A methionine on one of the target's helices stands out at this binding site, forming a greasy patch with a nearby tyrosine and leucine in a surface otherwise dotted with arginines. The target is an NAD-dependent epimerase/dehydratase domain-containing protein from Gammaproteobacteria, and the binder was a 92-residue minibinder.

Target sequence: MIILGCGYIGRLVAAVSIEHGEAVVGVVRSEASVSSVAAIGAEALRLDLAHDDLDGLHATDELVFHFAPPPGHGSEDSNTSRLLDSFTRCGHPRRLVYISTTGVYGDCDGAWVDETWPARPGTSRSMRRWDAEQQLRRWSSESGSELVILRVAGIYACDRLPLQRIREAQPVLSADQAPWSNRIHADDLVQICLAAMTRAPNGALYNVCDGNPSTMTDYFCRIADTAGLPRPPQISLAEASGQLSEGMLSYLKESRRLSNRRLLRELGLQLRFPTLADGLADCFPAP

Starting binder sequence: SDEEVEDQLLEFLRRYLNLDDFVSDDEMFFFLSELDNMSAKQLKKFIKKLREKYGPDSPEYKRALEYMEEFFRESNPEKYELFKRIVEEVNR

Predicted structure:
């Protein structure tokens, strides 16, 4: 098993896979990350998808998690292009599971969105993820290698909450004007990644979220309440518009509610944290 | 304080660009929002701090500058030209 971009989520996936008897190679770009991967019992491989020779991956007939992001520029994912060229030269994996983003949908005007919704990315960042999806689908069709694509919503975990920003009283949009946002607890993302590798039909595409969207303002307010901190001050969209660039206003206006029904039905999963309240209760247990 | 914000932004860049961790949508919005609102003086100080942390020839520094350049080009063209001039000045 190979994990490309073996960071926080990659290490959690690796740990579970090793416990189940899998040999795991974790691919990272930095020497500090090598130590973190080795500490969990995986083989660490330091490799830069953008610049290094990828023919040494030995991916033939392997299970591959592709968690590595695109480059930080352009509208295309050249890292995925170079990876797929290496598979063509050296042999193809048995299955690849790719982490994409729900940003590929662009603005949906707050609509409920399932996986039949057209991809209309509104930023270069989302365009690179969409390009990677298209490359991977063409490659899977041509090579016969299996593919599962996960469009992941905003990941949260107990040690990654915006507590400092809340303590600093950074403002949020008023509750009635804030866009919809979607989330997935990191532990649920890990179980979904493993299920996608073992149980998903070939060619599957899933929205990865808890299916319980709320506003970005609700997210901050619930964290503040649960942590015993004051709620952030709220400002109107009109007031925020006078303070933000055109690009930042465009980001705030992207709004969608993600359905997870396909994920739950096809993978037969129960989420450990089906709501933000459940996830935060675990982070801040009652005295 | 300005120093605490700079440290948060440096940690964000380490996590997002080096794949050592994940970032949430709120962390992404926070980072872009703070970057978008920096004065010329604040931006120059931040780029100097980034260069000092990683070194001028490191891939980490180069990836960070590419990401910031792409953000300004796409989202804040007025600051894009300022950013380019500051980078040239800092790397001289």

All structures and effects described here were computed, with predicted complexes judged at their interface, and nothing was measured. Each variant was built on the working design, the best one so far, and compared with it.

In the starting model, binder F29, L32, D36 and F71 gathered around that methionine, target M248. A binder loop carrying D20, D21 and F22 met target S33, R160 and I155, while the binder's fourth helix ran past target R29, H73 and S124.

## Variant 1: S33L

The predicted effect of S33L was positive. The serine, in the binder's second helix, had only grazed target L244 and M248, whereas leucine packed against M248. A longer nonpolar side chain probably suited this patch better than a small hydroxyl. Elsewhere, binder R63 gained a salt bridge with target D48, and binder E66 a hydrogen bond to target H73. S33L entered the working design.

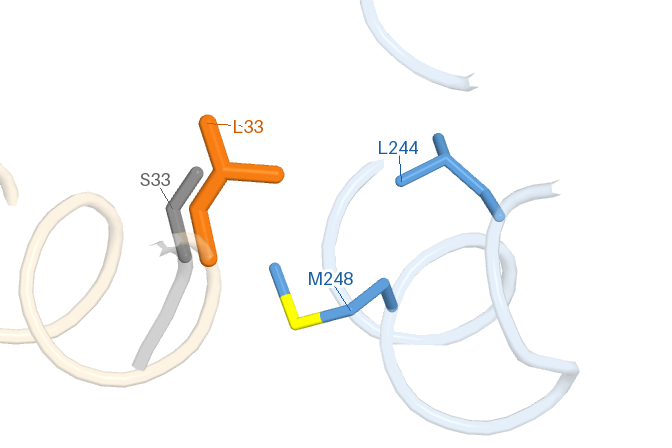
S33L beside target L244 and M248, with the old side chain in gray, the new one in orange and target residues in blue. Each close-up shows one of several predicted models, with close polar atoms joined by dashes; the discussion ignores those that don't recur across predictions.

## Variant 2: E4A/N18V

E4A/N18V, both in the first helix, outperformed the working design in silico. Binder E4 had sat close to the like-charged target E168, and alanine removed that pairing while making little contact itself. Binder N18 had hardly reached target R29, but V18 formed a backbone hydrogen bond to target S30. Nearby, binder Y16 gained a backbone hydrogen bond to R29, and binder L19 lost its packing on target R29 and P69.

Relief of repulsion or a reseated backbone could each explain the gain, and the two mutations were not tested apart. Both were carried forward.

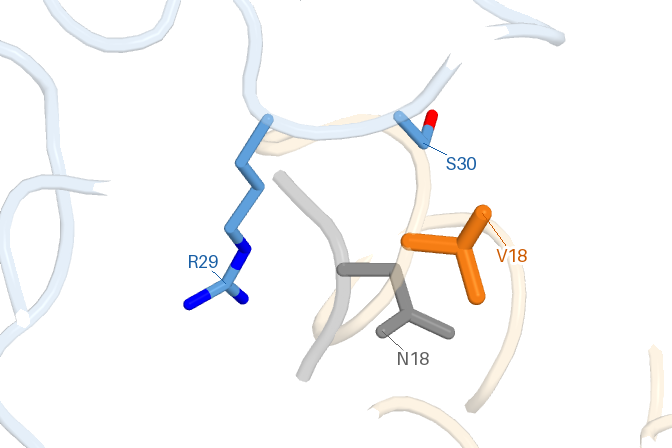
N18V with target R29 and S30.

## Variant 3: R63E

R63E was predicted to be neutral. In the fourth helix, binder R63 had packed against target R29 despite their shared positive charge, and had formed a salt bridge with target D48. Glutamate paired with R29 instead. Binder D20 also lost its packing on R29, and binder D25 its salt bridge with target R256. Trading one ionic partner for another apparently brought no net benefit, and R63 stayed.

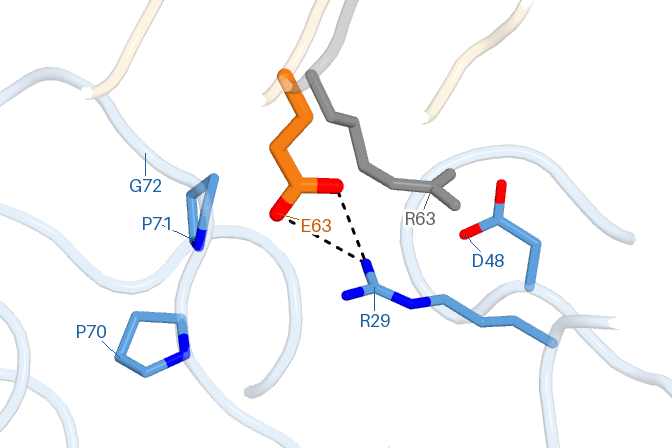
R63E with target R29, D48 and the P70 to G72 stretch.

## Variant 4: M28I

M28I ranked about level with the working design. Both side chains, on the second helix, packed against target R125, whose long stem offers nonpolar surface beneath its charged tip. Either hydrophobic shape seemed able to cover it. Contacts shifted elsewhere, with binder D21 gaining a salt bridge to target R11 and binder F22 losing its packing on target I99 and V152. The methionine was retained.

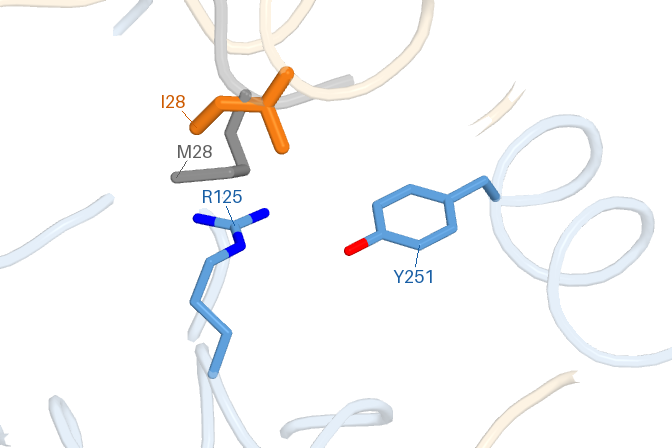
M28I near target R125 and Y251.

## Variant 5: F22I

The loop mutation F22I was predicted to be beneficial. Phenylalanine had packed against target I99, V152 and I155. Isoleucine kept I99 and I155, gave up V152, and reached target I9 and F67, while binder D20 gained packing on target V28. The compact, branched side chain may have fitted this hydrophobic pocket better than a flat ring, a reminder that a larger residue need not pack better. F22I joined the working design.

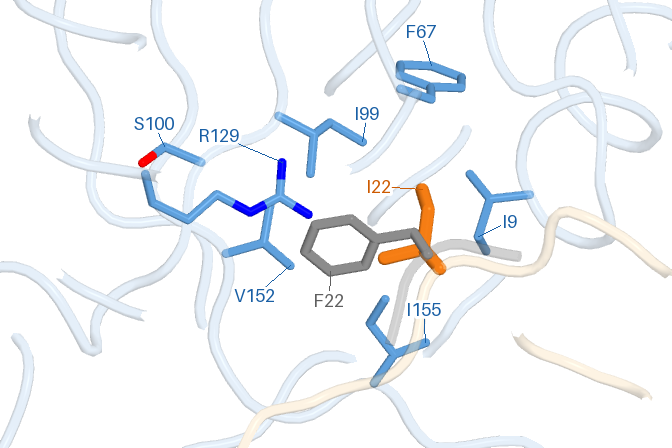
F22I among target I9, F67, I99, V152 and I155.

## Variant 6: I22M/D25F/M28Y/D36F

I22M/D25F/M28Y/D36F ranked lower. Binder M22 touched the same pocket residues as isoleucine, and Y28 kept target R125 while adding packing and a hydrogen bond with target Y251.

The aspartates, both in the second helix, had held polar contacts. Binder D25 had hydrogen-bonded to target T101 and the backbone of G103, formed a salt bridge with R125, and made a backbone hydrogen bond to Y251. F25 replaced all this with packing on target M216 and Y251. Binder F36 kept M248 and packed along target Q243 to S245, but lost the aspartate's hydrogen bonds to S245.

The added nonpolar contact plausibly failed to repay the lost polar bonds, though no single mutation could be blamed. None was kept.

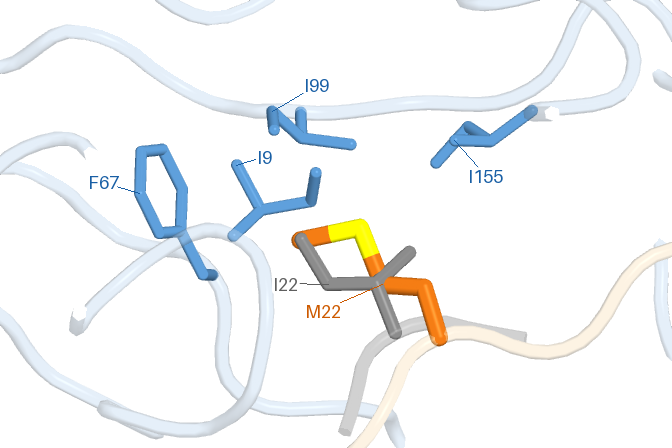
I22M with target I9, F67, I99 and I155.

## Variant 7: F29L

The predicted effect of F29L was neutral. Binder F29, in the second helix, had packed against target M248, Y251 and L252. Leucine held on to Y251 and L252 and exchanged M248 for target M216. Binder L32 picked up packing on Y251, while binder D25 lost its backbone hydrogen bond there. The patch seemed to accept aliphatic and aromatic side chains alike, and F29 remained.

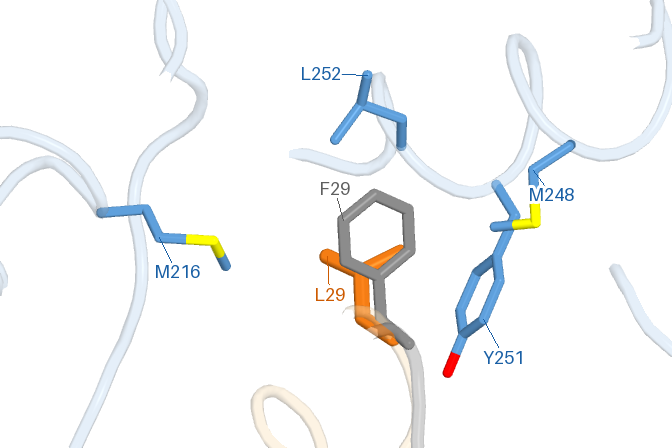
F29L with target M216, M248, Y251 and L252.

## Variant 8: F30Y

F30Y ranked neither higher nor lower. At this neighbouring position, both rings packed against target R165, M216 and F220. The added hydroxyl made no hydrogen bond to the target, which may be why it offered no advantage. The working design kept phenylalanine.

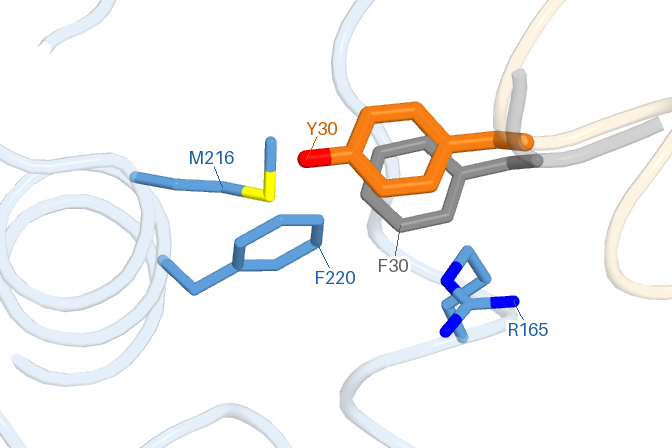
F30Y with target R165, M216 and F220.

## Variant 9: Q8K

Q8K was predicted to be neutral. The glutamine, in the first helix, had packed against target Q164. Lysine instead formed a salt bridge with target E168, but also came close to the positive target R165. Attraction and repulsion may have cancelled on this surface of mixed charge, and Q8 was left in place.

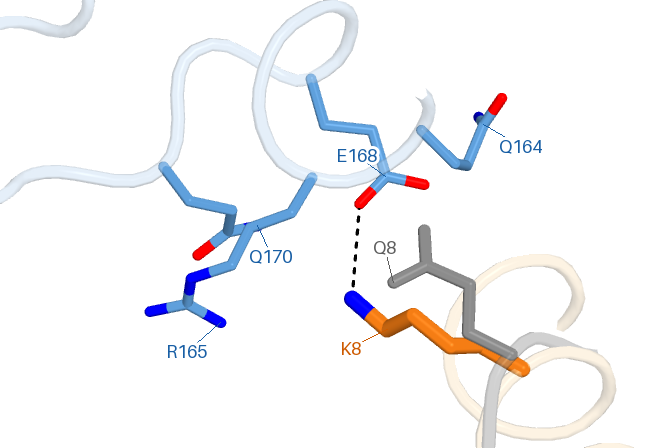
Q8K near target Q164, R165, E168 and Q170.

## Variant 10: R15E/D25E/F30L/S75A

R15E/D25E/F30L/S75A underperformed in silico. In the first helix, E15 removed a like-charge pairing with target R160 but scarcely touched that arginine. Binder E25 kept its bonds to target T101, R125 and Y251, yet lost the hydrogen bond to the G103 backbone. Binder L30 still packed on target R165 and F220 but no longer on M216. In the fourth helix, A75 preserved contacts with target S245 and G247 and added a backbone hydrogen bond to G247.

The longer acid at 25 or the smaller side chain at 30 might have been responsible, but these modest changes did not clearly explain the decline. The variant was dropped.

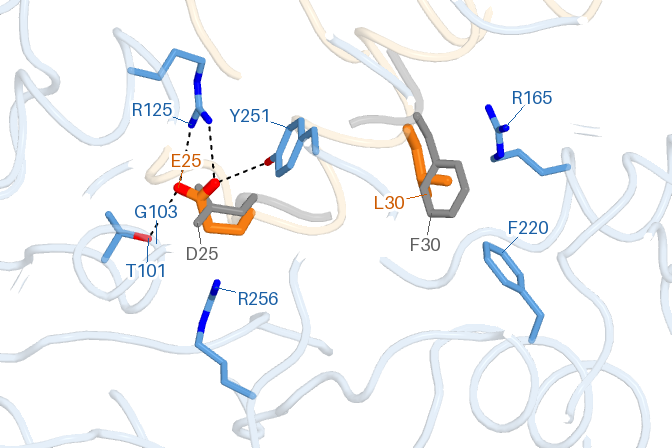
D25E and F30L with target T101, G103, R125, R165, F220 and Y251.

## Variant 11: N76Q

N76Q left the ranking essentially unchanged. In the loop after the fourth helix, both amides packed against target S245, so the extra length found no new partner. N76 was retained.

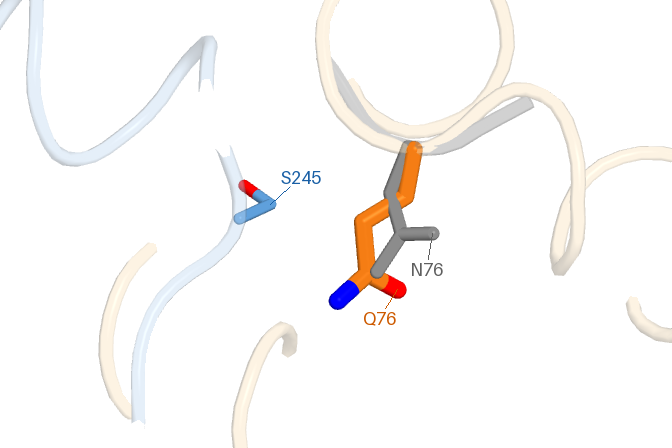
N76Q beside target S245.

## Variant 12: D21M

D21M was predicted to be strongly deleterious. In the binder loop, the aspartate had packed on target Y8, hydrogen-bonded to its backbone and formed a salt bridge with target R160. Methionine kept only the packing. The neighbours loosened too: binder Y16 and V18 lost backbone hydrogen bonds to target R29 and S33, respectively, and binder D20 lost its packing on target V28.

The carboxylate probably anchored this whole stretch, a job that an uncharged side chain with weak hydrogen bonding could not take over. D21 stayed.

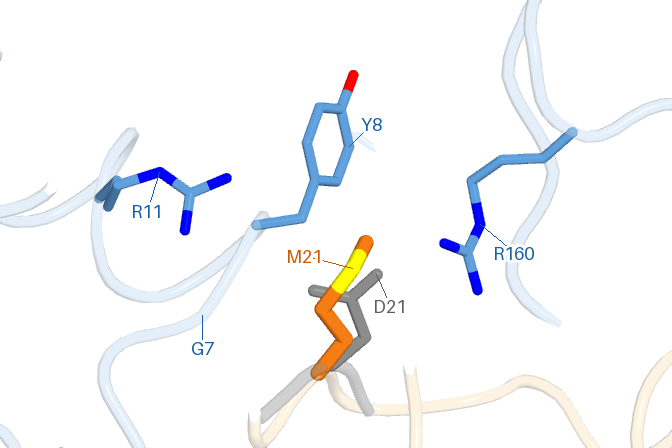
D21M with target G7, Y8, R11 and R160.

## Variant 13: L32Y/E34D/K45E/E70D

L32Y/E34D/K45E/E70D ranked higher. In the second helix, Y32 packed on target M248 as leucine had, and D34 preserved the salt bridge with target R165. Position 45, in the third helix, had no stable target contact with either charge.

The clearest change was in the fourth helix, where binder E70 had packed on target H73. The shorter D70 packed on target G72 and formed a salt bridge with target R128. That pairing may have helped, but its contribution was not isolated. All four mutations were adopted.

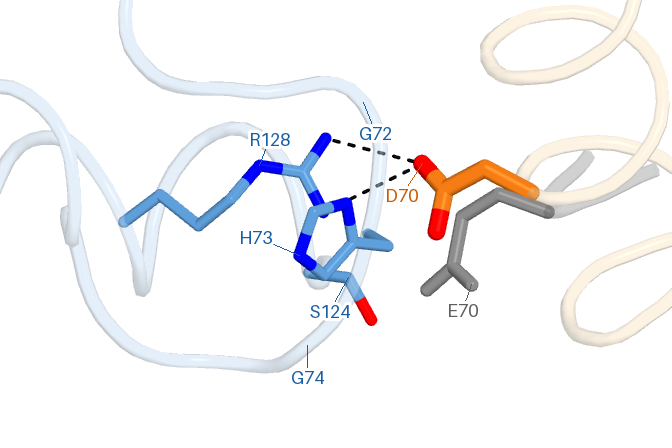
E70D with target G72, H73, S124 and R128.

## Variant 14: R63E

On the updated working design, the predicted effect of R63E was neutral. Glutamate again exchanged the salt bridge with target D48 for one with target R29, and this time binder L17 gained a backbone hydrogen bond to R29. With an opposite charge available to either side chain, the position seemed indifferent to the reversal. R63 was kept.

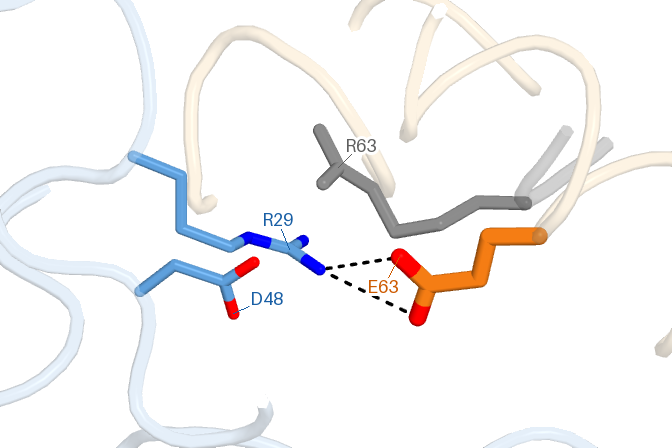
R63E with target R29 and D48.

## The resulting design

The best design overall was variant 13, carrying E4A/N18V/F22I/L32Y/S33L/E34D/K45E/E70D. It ranked far higher than the starting binder, and its interface was predicted with confidence.

Final binder sequence: SDEAVEDQLLEFLRRYLVLDDIVSDDEMFFFYLDLDNMSAKQLKEFIKKLREKYGPDSPEYKRALEYMEDFFRESNPEKYELFKRIVEEVNR

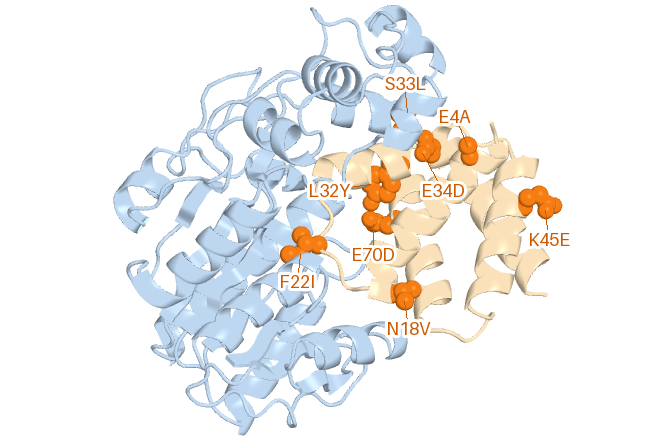
The whole final complex, with the target in pale blue, the binder in pale orange and side chains that differ from the start as orange spheres.

## What this target wants from a binder

The predictions favored acidic anchors beside well-fitted hydrophobic side chains. The clearest case was the binder loop, with aspartate at 21 bonded to target Y8 and R160, and isoleucine at 22 in the pocket of target I9, F67, I99 and I155. Binder D25 and D36 also held polar networks, and D70 paired with target R128, although these positions were changed only alongside others.

Along the second helix, the models favored leucine over serine at 33, against target M248. Binder positions 28, 29 and 30 tolerated the similar side chains tried singly, without gaining from them.

The predictions argued most strongly against replacing D21 with a hydrophobic residue, and more tentatively against disturbing D25 or D36. They also gave no reward for new salt bridges at binder positions 8 and 63, where one came with a nearby like charge and the other cost an existing ion pair.